Substitutions in a minibinder against a Nitrosomonas Tll0287-like protein

The target is a Tll0287-like domain-containing protein from Nitrosomonas, and the sequence used may represent just one domain of it.

Target sequence: MRNITLAILLLSLSVHLAAEQVDTEQLEEKSKQLAAQLGMQLKARLKAAIEAGGPASAISVCNVSAPRIAEELSKDGWSVGRISLKLRNPANRPDEWERATLLAFEQQLASGAAAVSLQRSMIESREDEIRYRFMKAIPIDGVCLACHGEQIAEPVQAALAEKYPRDEATGYRLGELRGAFTISKILDDRPD

Starting 64-residue minibinder: QYYLSDERREFVLSVLEKNSGDLITAESMALVAFWLKFGSDNDDEWYAVIELAEEHKAKVEAAQ

Modelled complex:
Amino acid sequence: MRNITLAILLLSLSVHLAAEQVDTEQLEEKSKQLAAQLGMQLKARLKAAIEAGGPASAISVCNVSAPRIAEELSKDGWSVGRISLKLRNPANRPDEWERATLLAFEQQLASGAAAVSLQRSMIESREDEIRYRFMKAIPIDGVCLACHGEQIAEPVQAALAEKYPRDEATGYRLGELRGAFTISKILDDRPD
Amino acid sequence: QYYLSDERREFVLSVLEKNSGDLITAESMALVAFWLKFGSDNDDEWYAVIELAEEHKAKVEAAQ
């Protein structure tokens, strides 16, 4: 009887741990899906703008379209956005955990990690709520260099001066960290 | 040392030649045009486009 009782307790614990892992796995999968949706919708808007008016038109996409797409994806307790260490849009300023994570991503990239593998999550517990948080790195690709690189064409410089007079987000090289997707989900809202 | 297929290389060279009058614009146009046509996420191809743009710049500057 004692061995059967112990086996039942061990099985119950194993089922509990598997259930908790499945919930976290579902949160991570949804976070990746939201990041991909924001990235794909931005890419489509950038492509259309560049086709219509050249690379300088991409600046207005960052200024107007990016916050709008992020807002539209932020529903049902989900928050979707982007943050970076070098700011173009001042609204993309990281908090303490996000900044630490961005710095860790930069170190991992410098050590040879693939950008696609760079993600981090946590469960943040505060007095009034519990929140799942997820970040995924955004590396500099070749097309990004037209607006973020070391040499910026005059029409793009003019658009930057007009829309982002305090821009910090130039001087990048391929494979450097542009920023990250930052995604959260409210898990428990405990009003007192 | 970075390689493009012959098709992709010829495309990039054509964009660079059309933009020989402004070498900063030429590189930007090559990167953007390459992305629009091929949509590559391969870093080796991006490095190859940049190498071609730098070679084009050197060729144009030497002809002056």

The site includes a helical patch around target Leu46, Lys47, Ile50, Glu51 and Pro55, and a short helical stretch bearing Gly142, Val143, Leu145 and Ala146. Target loops contribute Asp141, Gln151 and Leu174. The binder meets this surface with its second and third helices. Every structure here, like every gain, loss or tie, is a computed estimate rather than a measurement.

1. The p.Leu31Val variant comes out about level with the starting design in the prediction. On binder helix 2, leucine lies against target Gly142 and Leu145, whereas valine meets Val143. Binder Ile50 picks up target Leu145, which may compensate. The starting design remains the current lead.

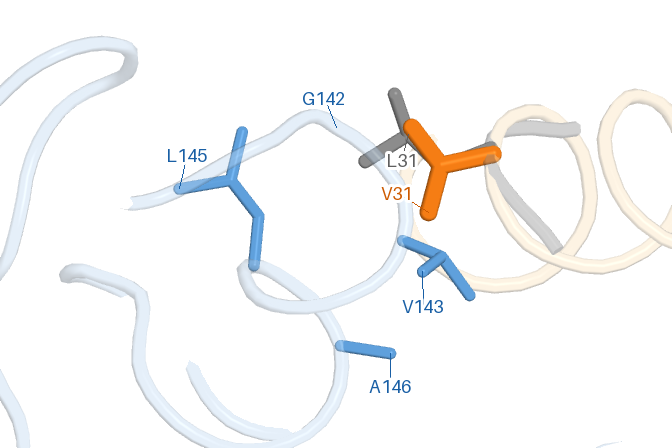
Binder p.Leu31Val, with the old side chain in gray, the new one in orange, and target Gly142, Val143, Leu145 and Ala146 in blue. Here and below, any dashes link polar atoms that lie close in one sampled model; the text counts only contacts that most of the models share.

2. With p.Trp46Ser, the design is expected to be a weaker binder. The helix 3 tryptophan covers target Gly142, Val143 and Leu174, while the serine variant cannot be placed reliably. Serine may be too short to reach this surface.

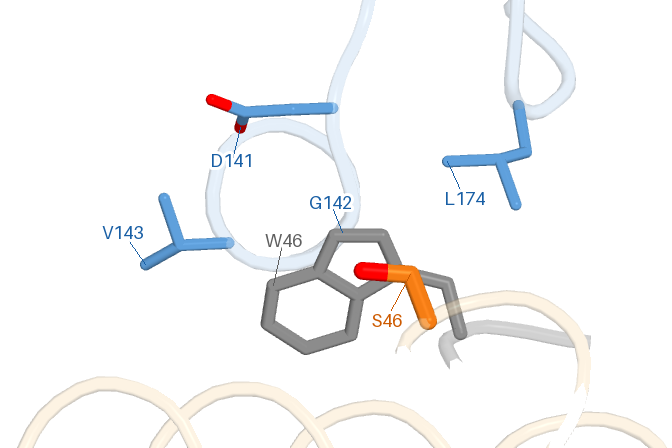
Binder p.Trp46Ser beside target Asp141, Gly142, Val143 and Leu174.

3. Predicted binding is essentially unchanged by p.Ile24Thr, which is not kept. Isoleucine on helix 2 rests against target Gln151, and threonine only grazes it. Their shared beta-branched shape may explain the tolerance.

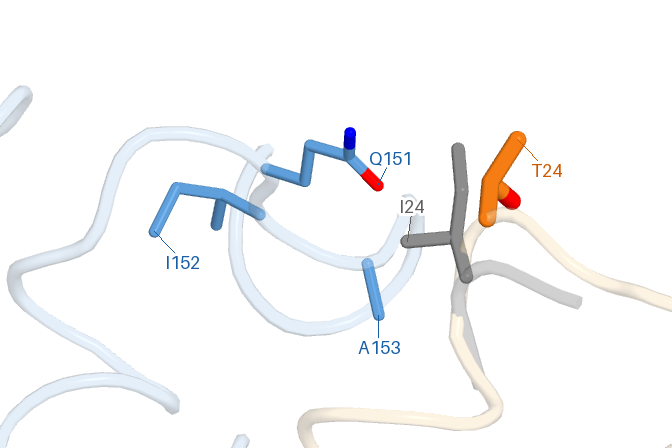
Binder p.Ile24Thr with target Gln151, Ile152 and Ala153.

4. The p.Asp43Tyr variant comes out ahead in the prediction and becomes the current lead. Aspartate on helix 3 has no lasting contact with the target. Tyrosine hydrogen-bonds to the backbone of target Ile140 and lies against Asp141, Leu174 and Gly175, while binder Ile24 gains target Ile152. The benefit plausibly comes from covering more surface and removing a negative charge near target Asp141.

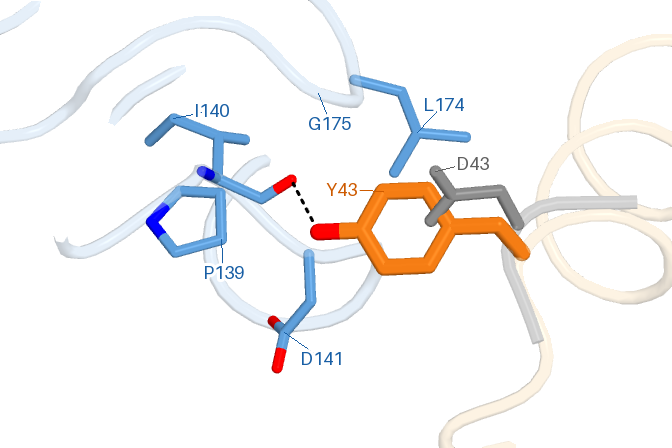
Binder p.Asp43Tyr among target Pro139, Ile140, Asp141, Leu174 and Gly175.

5. Introducing p.Tyr47Met gives a near tie in the prediction, so the current lead stands. Either side chain reaches from helix 3 to target Leu174, suggesting that a ring is unnecessary here. Binder Leu31 loses target Gly142, and binder Tyr43 loses its Ile140 hydrogen bond and Asp141 contact, at no apparent cost.

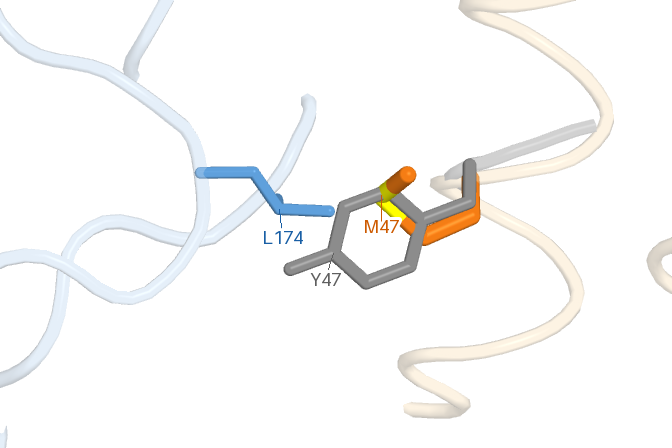
Binder p.Tyr47Met next to target Leu174.

6. The combination p.Thr25Trp + p.Tyr43Thr + p.Lys57Glu is expected to be a much weaker binder. In the current lead, Thr25 on helix 2 and Lys57 on helix 3 merely brush target Ala153 and Gln151, respectively. The variant has no dependable bound arrangement. Losing the well-engaged Tyr43 ring is a likely contributor, but the substitutions cannot be separated.

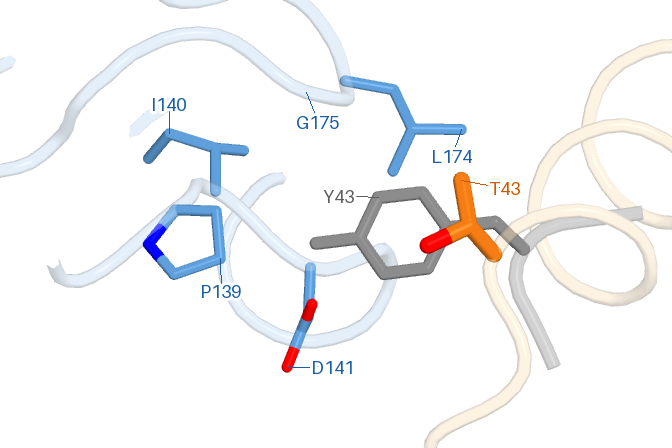
Binder p.Tyr43Thr with target Pro139, Ile140, Asp141, Leu174 and Gly175.

7. With p.Leu31Tyr, the design is expected to be a stronger binder, and it takes over as the current lead. Tyrosine keeps target Leu145 and gives up Gly142. Binder Val32 gains target Ile50 and binder Tyr43 hydrogen-bonds to target Asp141, although binder Trp46 loses target Val143. A broad ring against Leu145 may seat the helices more favorably.

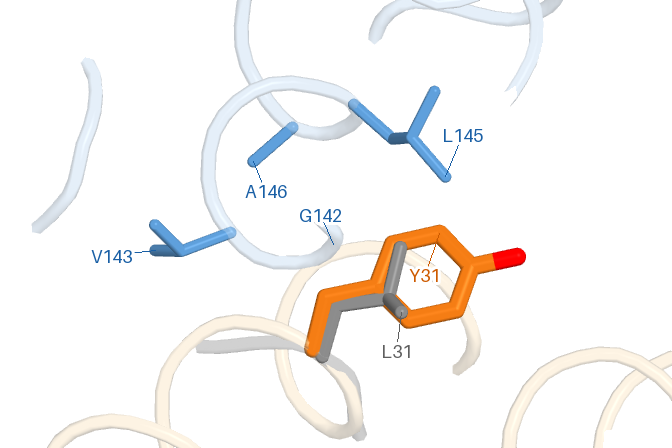
Binder p.Leu31Tyr beside target Gly142, Val143, Leu145 and Ala146.

8. The p.Val32Leu + p.Tyr47Val + p.Ile50Trp variant comes out far behind in the prediction. On helix 2, Leu32 keeps target Pro55 but trades target Ile50 for Ala146. On helix 3, Val47 retains target Leu174, while Trp50 only skims the Leu145 and Leu174 that isoleucine fits against. Binder Tyr43 loses its hydrogen bonds and its contact with target Gly175. Added bulk may shift the interface, though no single substitution can be blamed.

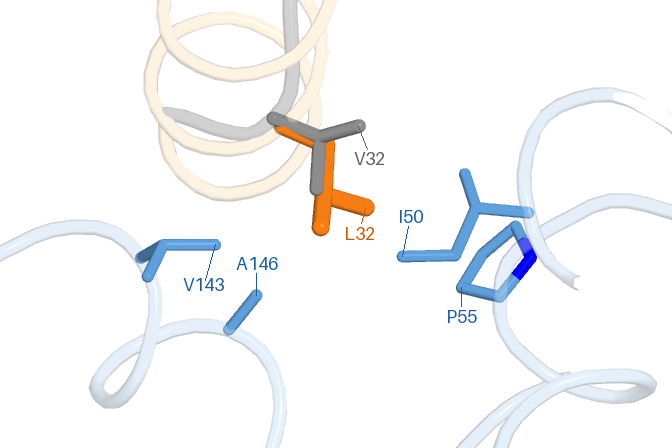
Binder p.Val32Leu with target Ile50, Pro55, Val143 and Ala146.

9. Together, p.Ile24Arg + p.Met29Val + p.Tyr31Arg are expected to give a much weaker binder. In the current lead's helix 2, Ile24 lies along target Gln151, Ile152 and Ala153, Met29 grazes target Pro55, and Tyr31 covers target Leu145. The variant's placement is uncertain. Charged arginines probably suit these largely nonpolar contacts poorly, but their individual effects are unresolved.

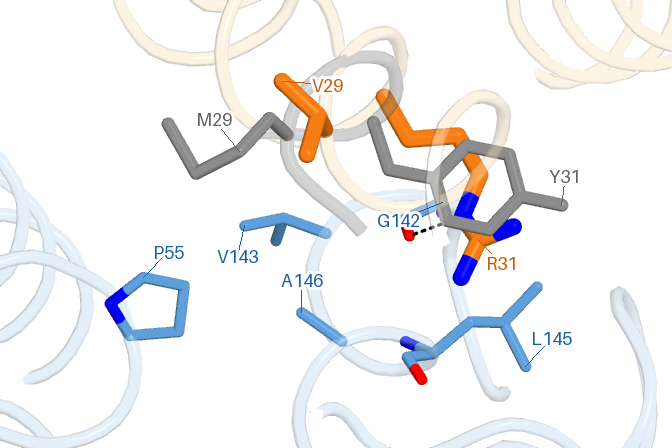
Binder p.Met29Val + p.Tyr31Arg near target Pro55, Gly142, Val143, Leu145 and Ala146.

10. The prediction puts p.Val32Leu + p.Leu36Trp + p.Ile50Ala far behind the current lead. Binder Leu32 adds target Val143 and Ala146, and Trp36 on helix 2 meets target Lys47 and Glu51 just as leucine does. Binder Ala50 loses target Leu145 and hardly reaches Leu174. Binder Tyr43 gains target Pro139 but loses Leu174, Gly175 and its Asp141 hydrogen bond. Crowding on one helix and a gap on the other could both contribute.

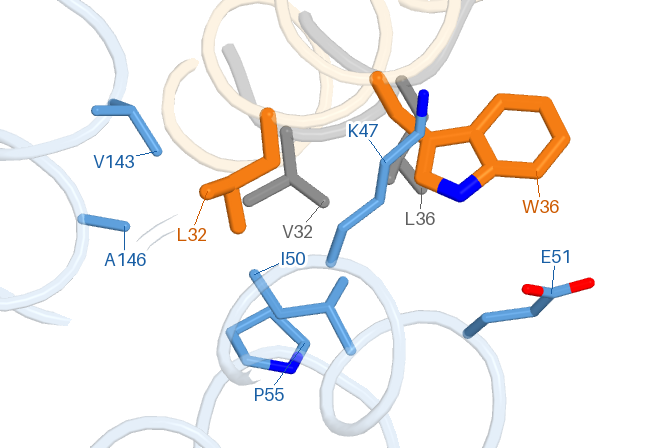
Binder p.Val32Leu + p.Leu36Trp with target Lys47, Ile50, Glu51, Pro55, Val143 and Ala146.

11. The p.Tyr31Phe variant is expected to bind about as well as the current lead, which keeps its tyrosine. Both rings rest on target Leu145, so the hydroxyl appears dispensable.

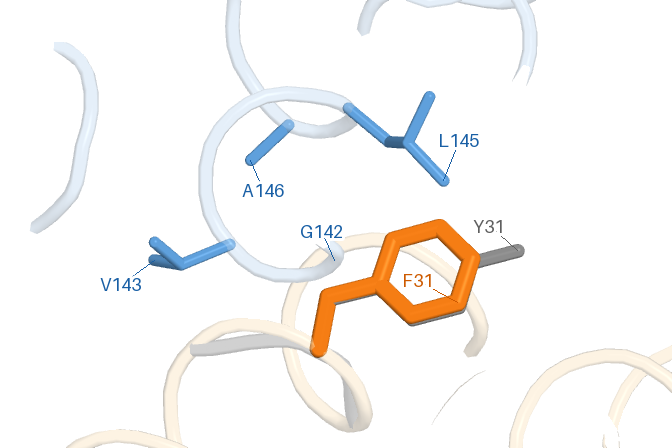
Binder p.Tyr31Phe beside target Gly142, Val143, Leu145 and Ala146.

12. With p.Ser28Asp, the design comes out far behind in the prediction. The helix 2 serine makes only glancing contact with target Pro55, Ala146 and Ala153, and the variant yields no trustworthy complex. A carboxylate in these nonpolar surroundings would probably have to shed water without finding a charged partner.

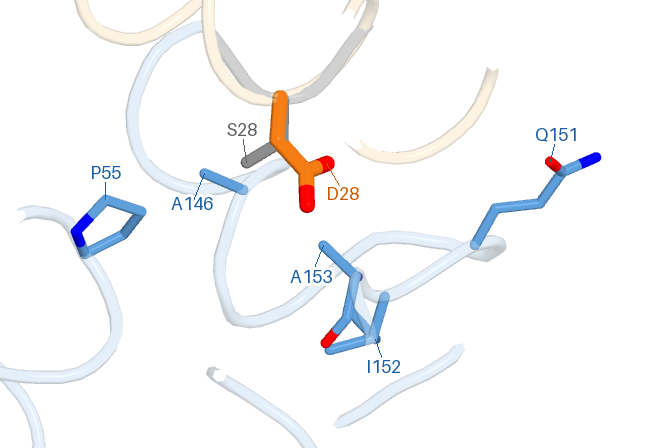
Binder p.Ser28Asp, laid onto the earlier design's pose, with target Pro55, Ala146, Gln151, Ile152 and Ala153.

13. A much weaker binder is expected from p.Val32Phe. Phenylalanine keeps target Ile50 and Pro55 and adds Val143 and Ala146, while binder Trp46 regains target Val143. These contacts do not explain the drop, though the ring may be too large for a space that valine fits.

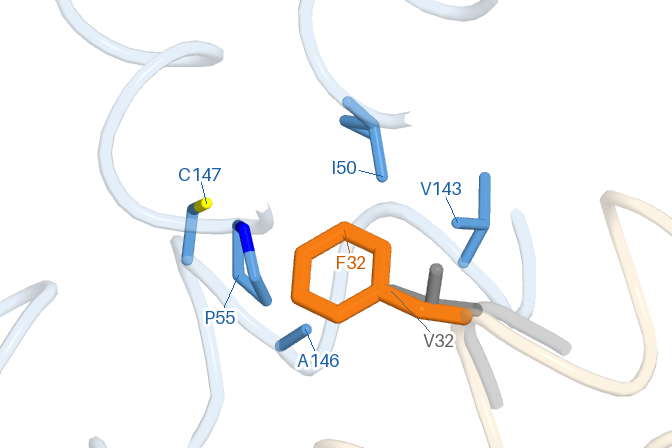
Binder p.Val32Phe among target Ile50, Pro55, Val143, Ala146 and Cys147.

14. The p.Ile24Leu variant comes out behind in the prediction. Leucine holds target Gln151 but loses Ile152 and Ala153. Since the side chains are isomers, shape is the likely cause, with branching close to the backbone better suited to this target loop.

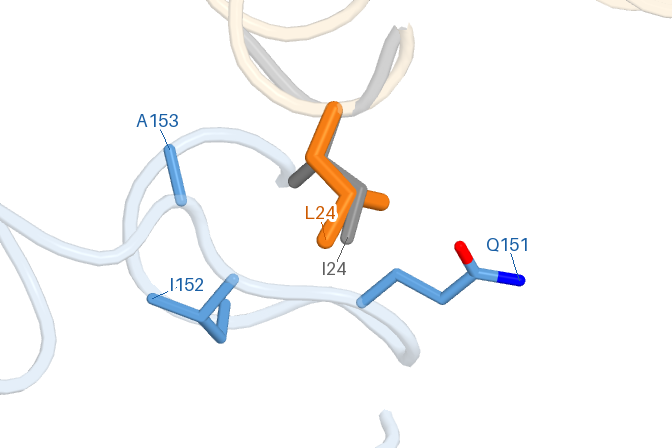
Binder p.Ile24Leu with target Gln151, Ile152 and Ala153.

15. The combination p.Ile24Val + p.Trp46Asn + p.Tyr47Met comes out ahead in the prediction and becomes the current lead. Each new side chain keeps its predecessor's target partners: Gln151, Ile152 and Ala153 for Val24, Gly142 and Leu174 for Asn46, and Leu174 for Met47. Asp41, in a binder loop, gains a salt bridge to target Lys43, although it also meets the like-charged target Asp141. Binder Val32 loses target Pro55, and binder Tyr43 loses its hydrogen bonds. The salt bridge may help, but the gain cannot be assigned to any one substitution.

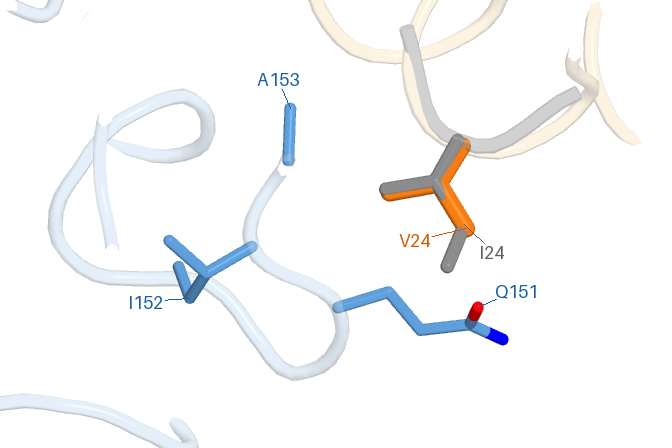
Binder p.Ile24Val beside target Gln151, Ile152 and Ala153.

16. With p.Ile50Asn, the design is expected to be a weaker binder. Isoleucine spans target Leu145 and Leu174, whereas asparagine just brushes Leu174. A polar amide seems a poor match for these leucines, and new contacts from binder Ser28, Tyr31 and Tyr43 do not make up the difference.

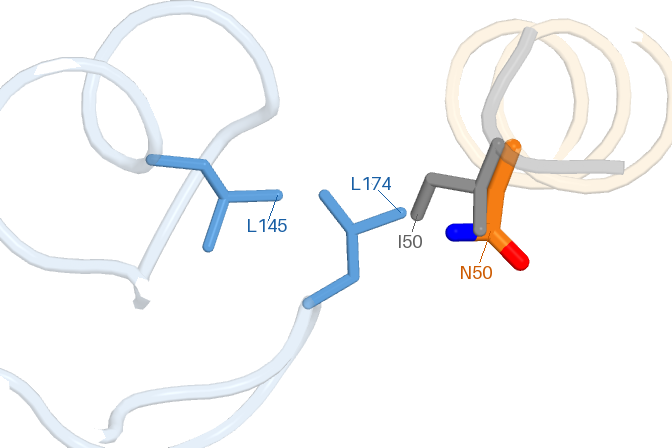
Binder p.Ile50Asn with target Leu145 and Leu174.

17. The p.Glu27Gly variant comes out behind in the prediction. Glutamate lightly touches target Gln151, glycine makes no persistent contact, and binder Ser28 gains target Ala146. These changes explain little, but glycine's flexibility may destabilize helix 2, where it sits.

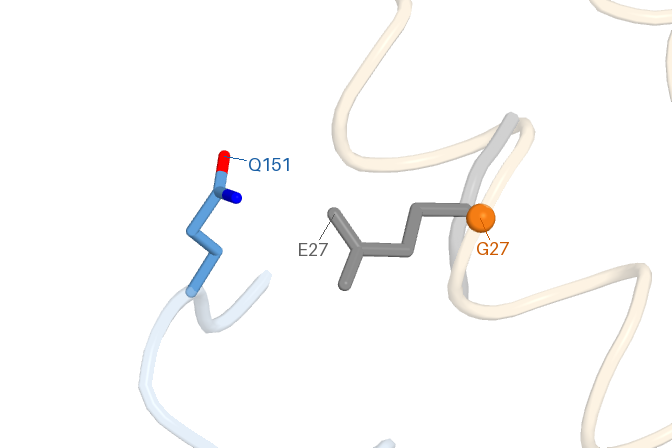
Binder p.Glu27Gly near target Gln151.

The best design overall is variant 15, which carries p.Ile24Val + p.Leu31Tyr + p.Asp43Tyr + p.Trp46Asn + p.Tyr47Met. It is expected to be a much stronger binder than the starting design, and its interface is modelled with confidence.

Final sequence: QYYLSDERREFVLSVLEKNSGDLVTAESMAYVAFWLKFGSDNYDENMAVIELAEEHKAKVEAAQ

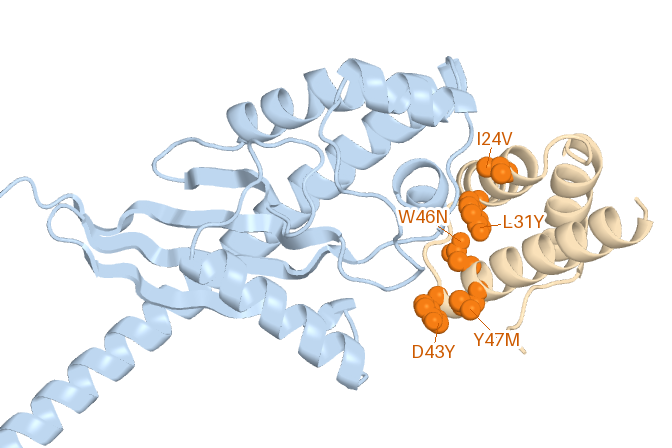
The whole final complex, with the target in pale blue, the binder in pale orange, and side chains that differ from the start as orange spheres.

The predictions favor a binder that covers target Leu145 and Leu174 with well-fitted, largely nonpolar side chains: an aromatic ring at binder position 31, tyrosine at 43, isoleucine at 50, and methionine or tyrosine at 47. The Tyr43 hydrogen bonds appear optional, since the best design lacks them. Binder position 46 accepts tryptophan or, alongside the other substitutions of variant 15, asparagine, but fares poorly with serine.

Along binder helix 2, they favor a beta-branched residue at 24 against the target's Gln151 loop, and a compact valine at 32 against target Ile50. Binder Trp35 and Leu36 cover the target helix around Lys47, and binder Asp41 pairs with target Lys43, although none of these is tested alone. The predictions argue against extra bulk at binder position 32, aspartate in place of the small Ser28, a polar amide at 50, leucine at 24 and glycine at 27.